The target was a putative pre-16S rRNA nuclease from Alphaproteobacteria.

Target sequence: MILPKDFINEINISQNLFGLDFGDKTIGLAISDKSKKIALPLFTILRKSVEKDIKKLENLINEYDIGGIVMGLPLNLDGNENKNTKKIRDFASKMEKLLNIKITFYDERFSTDVIFKDLKKNAISKKKISKNIDNFAAAYILQGFLDNLNVD

Starting binder sequence: MSALEQAEAIKEEFLKKKDKLTDEEGLEYIDRLVDVLVKAPQKDKWKITVLIEQLILQEDDQEYFNELAVYLAKQIIKEGAKEEERRKKEKQ

Co-folded model of the target and the binder:
């Protein structure tokens, strides 16, 4: 497993990071600031095909000057891999080959419940939360990575 | 006053006035929240991010919500870069 600082050392200091929450129907997308301290939800992408999805990501990577991607890895609670984590690794491998972009993974076993709880505090509807949960999950994943990077 | 307390105060001021604000005046509240966020200690940044997102999630129009999300990302990139330069000058 690559350490956060080793991953960042391979990336141009002026480039941003994406966070990705990869799902069957959607990809949640988040972005970092250039100082790599803040993660923000950005978009939810409706999946069409692996090739179309990667092309859309390529366009966004170029638009936002992205140097690397942090992907969520929804391990089982015991830490073992499952069919979803295998799909995520397969998609990541294709992105690395086609886009020559550096990808690391972040353990997301507990992110969804925390995000849902935080969003409900202000009476936001379940429909609105469900529509945007994937990009918030991506932001939570990326923020977790950034918090580990900035521990002092 | 902590960064989180500052962010909560700005949020409450916005919520009291939101029906009377122009779109540009509303964006000024987002800009104020971004300034607090970029200067906040790392441990508080996620909580302030969630607070800002809660405000823009109240927008019913999904297209305008998406525009606000892009605006927020661009402001964070811009203001975060300024804050990083300020911190580097203080260390010299």
């Amino acid at each position: 497993m690559i350490l956060p600082k080793d991953f960042i050392n391979e990336i141009n200091i002026s480039q941003n990071l994406f966070g990705l929450d990869f799902g069957d129907k959607t990809i949640g997308l988040a972005i970092s600031d250039k100082s790599k301290k803040i993660a923000l939800p950005l978009f939810t992408i409706l999946r069409k095909s692996v090739e179309k999805d990667i092309k859309k990501l390529e366009n966004l990577i170029n638009e936002y000057d992205i140097g690397g991607i942090v992907m969520g890895l929804p391990l089982n609670l015991d830490g073992n891999e499952n069919k979803n984590t295998k799909k995520i690794r397969d998609f990541a491998s294709k992105m690395e080959k086609l886009l020559n972009i550096k990808i690391t993974f972040y353990d997301e076993r507990f992110s969804t419940d925390v995000i849902f709880k935080d969003l409900k505090k202000n009476a936001i509807s379940k429909k609105k939360i469900s529509k945007n949960i994937d990009n918030f999950a991506a932001a939570y994943i990326l923020q977790g990575f950034l918090d580990n990077l900035n521990v002092d | 006053m902590s960064a989180l307390e500052q962010a909560e105060a700005i949020k409450e001021e916005f919520l009291k006035k939101k029906d009377k604000l122009t779109d540009e005046e509303g964006l000024e509240y987002i800009d104020r929240l971004v300034d607090v966020l970029v200067k906040a200690p790392q441990k508080d940044k996620w909580k302030i991010t969630v607070l800002i997102e809660q405000l823009i999630l109240q927008e019913d129009d999904q297209e305008y919500f998406n525009e606000l999300a892009v605006y927020l990302a661009k402001q964070i990139i811009k203001e975060g870069a300024k804050e990083e330069e300020r911190r580097k000058k203080e260390k010299q």

All structures and binding changes described here were computed predictions, not laboratory measurements.

The first design made the replacement W46S in helix 3 of the starting binder, where the tryptophan lay against target A139, Y140 and Q143. Following W46S, predicted binding was reduced, and the starting binder remained the template, the best design so far on which each replacement was made. The variant could not be placed reliably on the target, so its contacts were unknown. Serine was probably too small to cover the same surface.

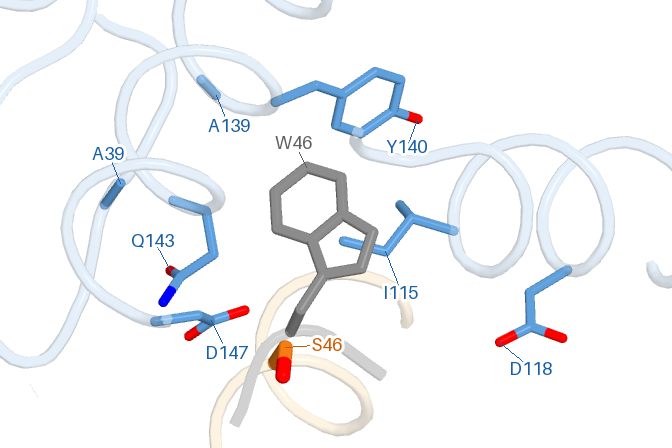
W46S near target A139, Y140 and Q143, with the old side chain in gray, the new one in orange and target residues in blue. In every panel, a dashed line is a polar contact in that particular model; only those that persist from model to model count as bonds in the text.

E53L, also in helix 3, replaced a glutamate that rested on target P41 and F136. Per the model, it probably boosted affinity greatly, and this design became the template. Leucine kept both partners. Elsewhere, binder W46, L57 and F65 gained contacts with target I115, L119 and F136, respectively, while L57 left target N132. Burying a carboxylate against nonpolar rings costs it favorable interactions with water, which likely explained the preference for leucine.

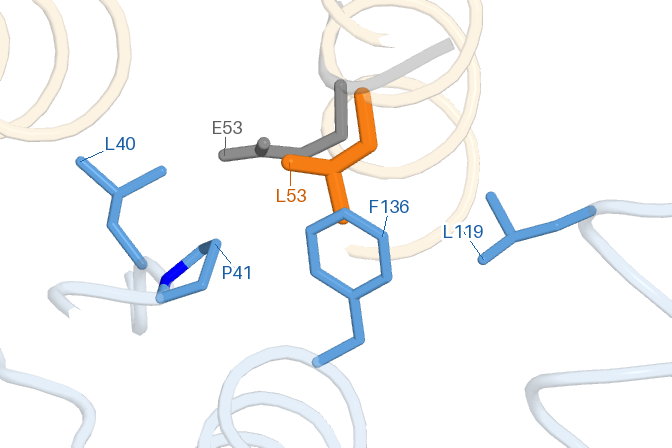
E53L with target L40, P41, L119 and F136.

K45W changed a helix 3 lysine that lay along target K37 and I38. With K45W, the modelled association seemed to deteriorate sharply, and lysine was retained. Tryptophan touched the same residues, but binder Q42 lost its packing and backbone hydrogen bond with target K37, and its bond to target D147 shifted to that residue's backbone. The bulky ring may have disturbed this neighboring polar network.

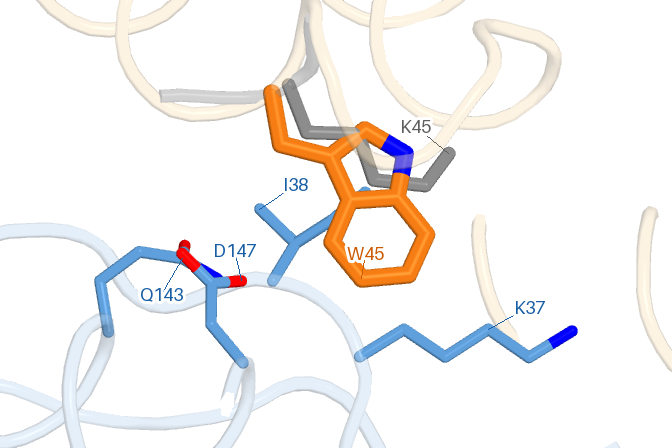
K45W with target K37, I38, Q143 and D147.

In helix 4, A69I replaced an alanine that only grazed target P41 and L42. The design was a predicted improvement on the template and took its place. Isoleucine packed against both residues, suggesting that the larger hydrophobic side chain filled space that a methyl group had left open.

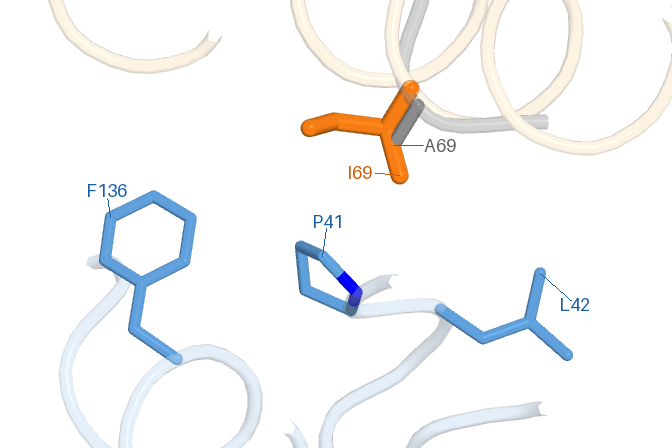
A69I with target P41, L42 and F136.

Farther along helix 4, G80S added a side chain where glycine had made no consistent contact with the target. Following G80S, computed binding was enhanced, and the replacement was carried forward. Serine formed hydrogen bonds to target D33 and S35 and packed against D33, while target L40 exchanged its contact with binder L72 for one with I77. The small hydroxyl probably suited this polar target loop, and replacing a flexible glycine may also have steadied the helix.

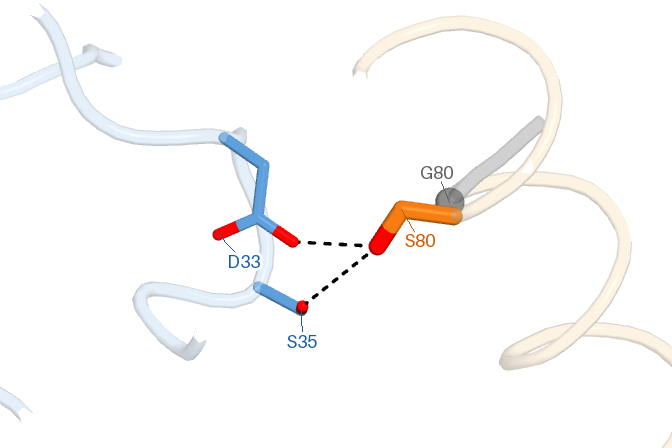
G80S with target D33 and S35.

W46V returned to the helix 3 tryptophan, which by now touched target I115, A139, Y140 and Q143. The model indicated that it probably lowered affinity greatly, so the template stood. Valine reached only target F116 and Q143. Binder K47 and V50 picked up target I115, but the hydrogen bonds from binder K11 to target N122 and from binder Q42 to target D147 disappeared. Hydrophobic character alone was apparently no substitute for the broad indole ring.

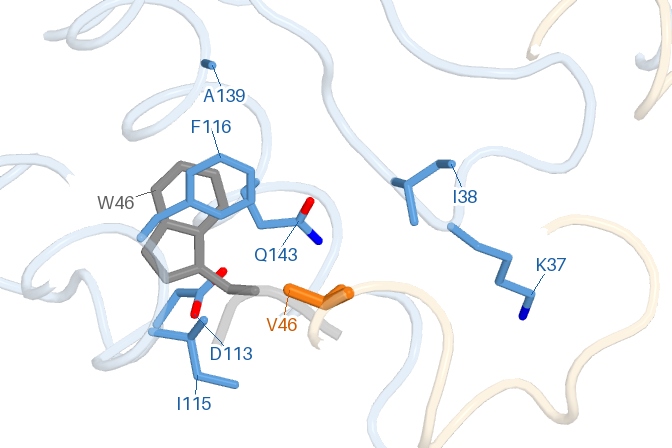
W46V with nearby target residues, including I115, F116, A139 and Q143.

I77S replaced a helix 4 isoleucine that leaned on target D33 and L40. With I77S, the predicted association seemed to hold, and the template kept isoleucine. Serine made no lasting target contact, and a few packing contacts elsewhere were lost, but binder L72 returned to target L40. That compensation may explain why the contacts of I77 were dispensable.

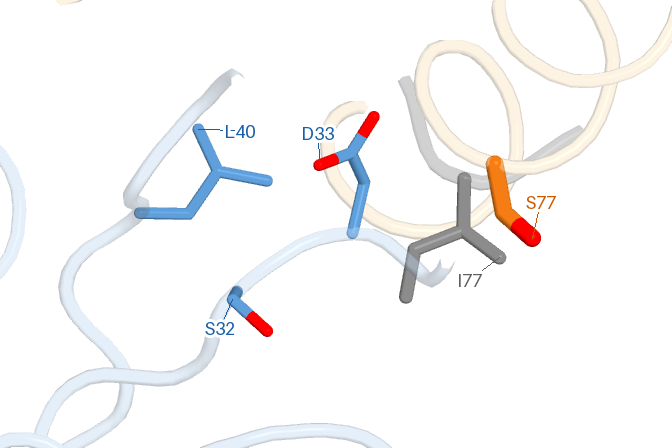
I77S with target S32, D33 and L40.

Q6E placed a negative charge in helix 1, at a glutamine with no persistent target contact. The prediction showed essentially no change from the template, and the replacement was not adopted. Glutamate likewise stayed clear of the target, probably too far away for its charge to matter. Binder I77 lost its contact with target L40 at no evident cost.

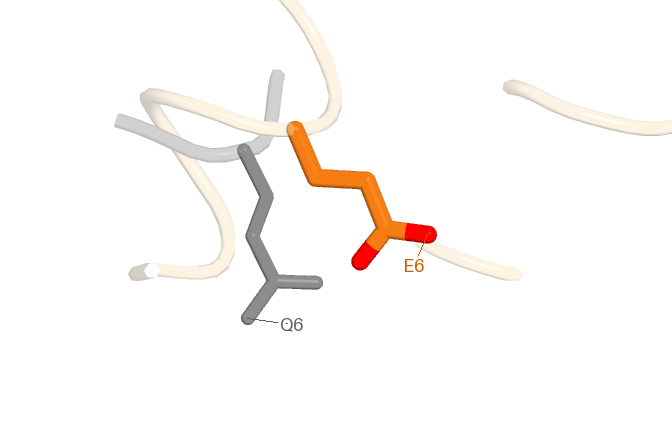
Q6E, with no target residue close enough to be drawn.

W46N put a small amide in place of the tryptophan that spanned target I115, A139, Y140 and Q143. Following W46N, predicted binding was greatly reduced, and tryptophan stayed. Asparagine retained only Q143, and binder K11 and Q42 again lost their hydrogen bonds to target N122 and D147. Serine, valine and asparagine differ in polarity but are all much smaller than tryptophan, so lost surface coverage was the likeliest common cause.

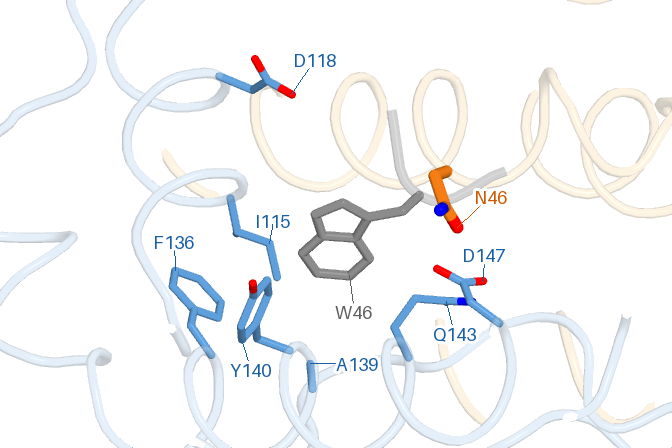
W46N with nearby target residues, including I115, A139, Y140 and Q143.

In helix 2, L37W replaced a leucine that contacted target I38. Per the model, it probably lowered affinity, and the template was unchanged. Tryptophan kept I38 and added target D33, and further contacts appeared elsewhere, yet binder Q42 lost its hold on target D147 and N150. As with K45W, accommodating a large ring seemed to come at the expense of the Q42 interactions, which the added contacts did not repay.

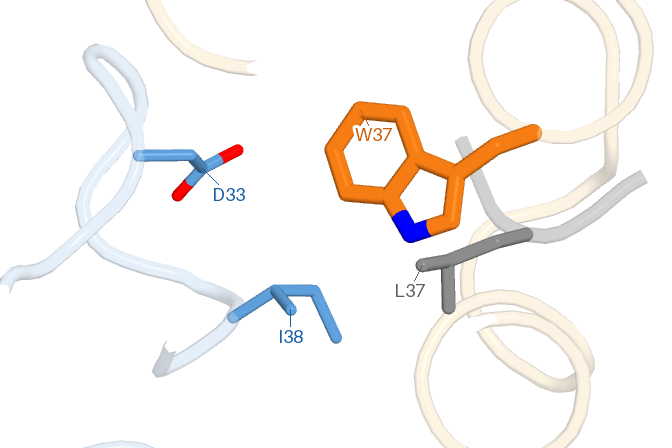
L37W with target D33 and I38.

Q42A shortened that helix 3 glutamine, which had hydrogen-bonded to target D147 and the backbone of target K37 while packing against both residues and N150. With Q42A, the modelled association seemed to deteriorate, so glutamine was kept. Alanine had no stable contact with the target, and a new hydrogen bond from binder Q54 to target N122 did not make up the difference. The reach and amide group of glutamine were probably what let it bridge a target loop and helix.

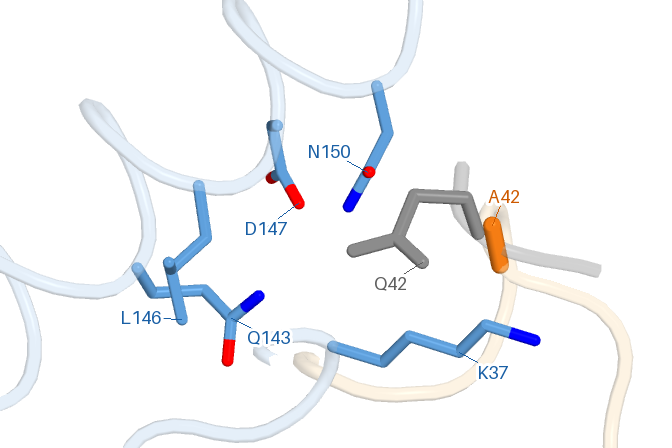
Q42A with target K37, Q143, L146, D147 and N150.

I76V trimmed one carbon from a helix 4 side chain that sat against target I38 and L40. This design was a computed improvement and became the template. Valine kept both partners, and the only other contact change was that binder I77 left target L40. The contacts did not explain the gain, although the smaller side chain may have fitted more comfortably.

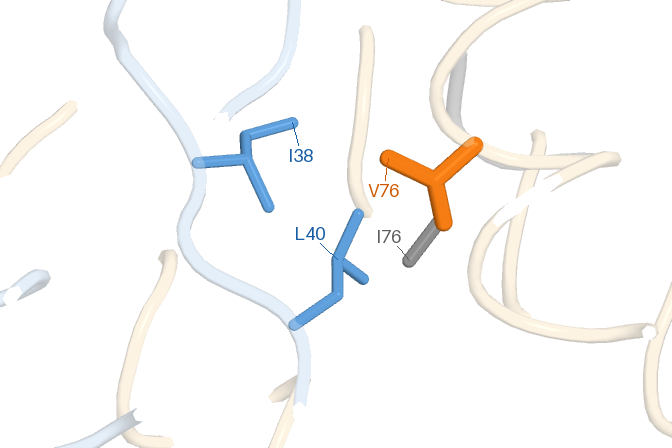
I76V with target I38 and L40.

Q62M replaced a helix 4 glutamine that packed against target K131 and hydrogen-bonded to target N132. Following Q62M, predicted binding was essentially unaltered, and the template stood. Methionine merely brushed those residues, and binder F65 lost contact with target F136. The hydrogen bond apparently contributed little, perhaps because water could satisfy the same groups about as well.

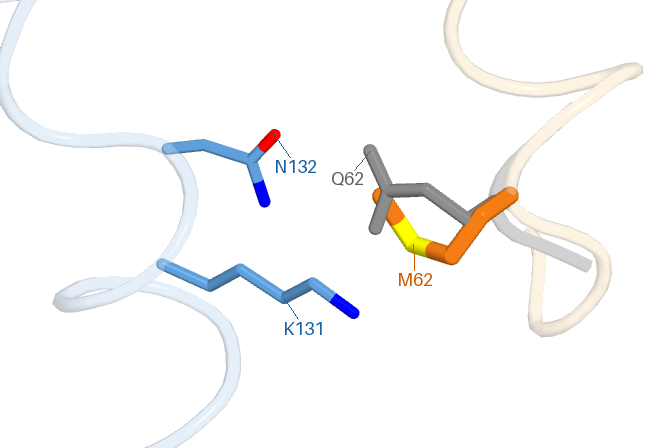
Q62M with target K131 and N132.

L53I exchanged the helix 3 leucine, then nestled against target P41, L119 and F136, for its isomer. According to the model, it probably did not alter affinity, and leucine was retained. Isoleucine made the same contacts. Together with the earlier comparison to glutamate, this suggested that nonpolar character mattered more here than the position of the branch.

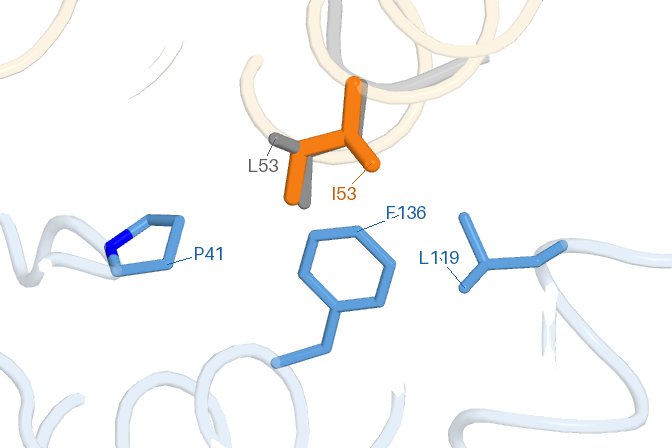
L53I with target P41, L119 and F136.

R87K changed a helix 4 arginine whose positive charge lay near that of target K37. With R87K, the computed association seemed to hold, and arginine stayed. Lysine left a positive charge beside K37, so any repulsion presumably persisted.

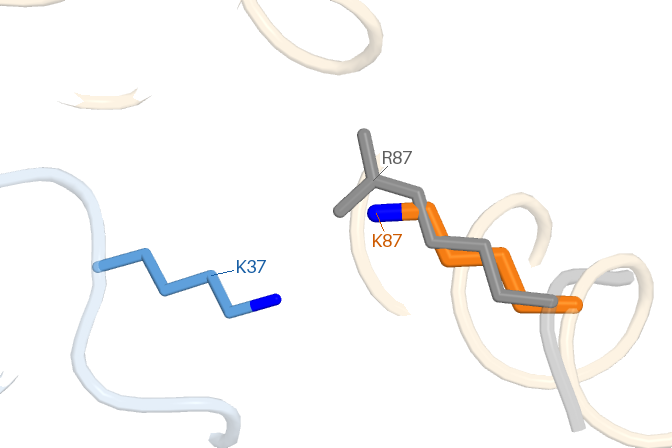
R87K with target K37.

The best design overall was E53L/A69I/I76V/G80S. It was predicted to bind far better than the starting binder, and its interface was modelled with confidence.

Best design sequence: MSALEQAEAIKEEFLKKKDKLTDEEGLEYIDRLVDVLVKAPQKDKWKITVLILQLILQEDDQEYFNELIVYLAKQVIKESAKEEERRKKEKQ

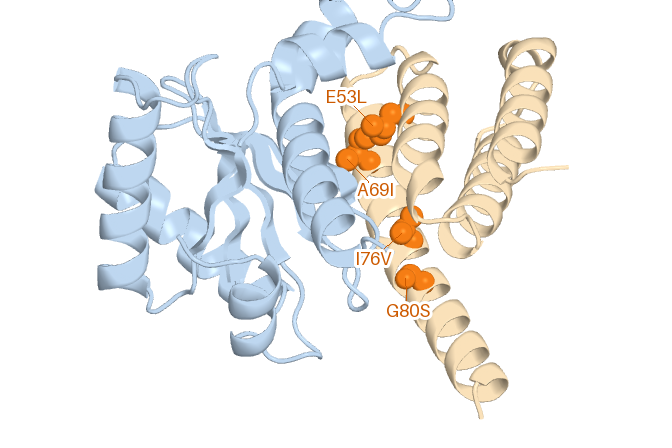
The whole final complex, with the target in pale blue, the binder in pale orange and the side chains of E53L/A69I/I76V/G80S as orange spheres.

Against this target, the predictions favored a hydrophobic interface carried by binder helices 3 and 4. They called for a large aromatic side chain at position 46, where tryptophan covered target I115, A139, Y140 and Q143. Leucine or isoleucine suited position 53, and isoleucine suited position 69, both facing the nonpolar patch around target P41 and F136. At position 76, valine was preferred to isoleucine against target I38 and L40. Around this core, the predictions favored well-placed hydrogen bonds, from glutamine at position 42 to target D147 and the K37 backbone, and from serine at position 80 to target D33 and S35.

The predictions argued against a small residue at binder position 46, glutamate at 53, alanine at 42, and tryptophan at 37 or 45, where extra bulk appeared to unsettle Q42. Binder positions 6, 62, 77 and 87 each tolerated the one replacement tried, with no predicted benefit.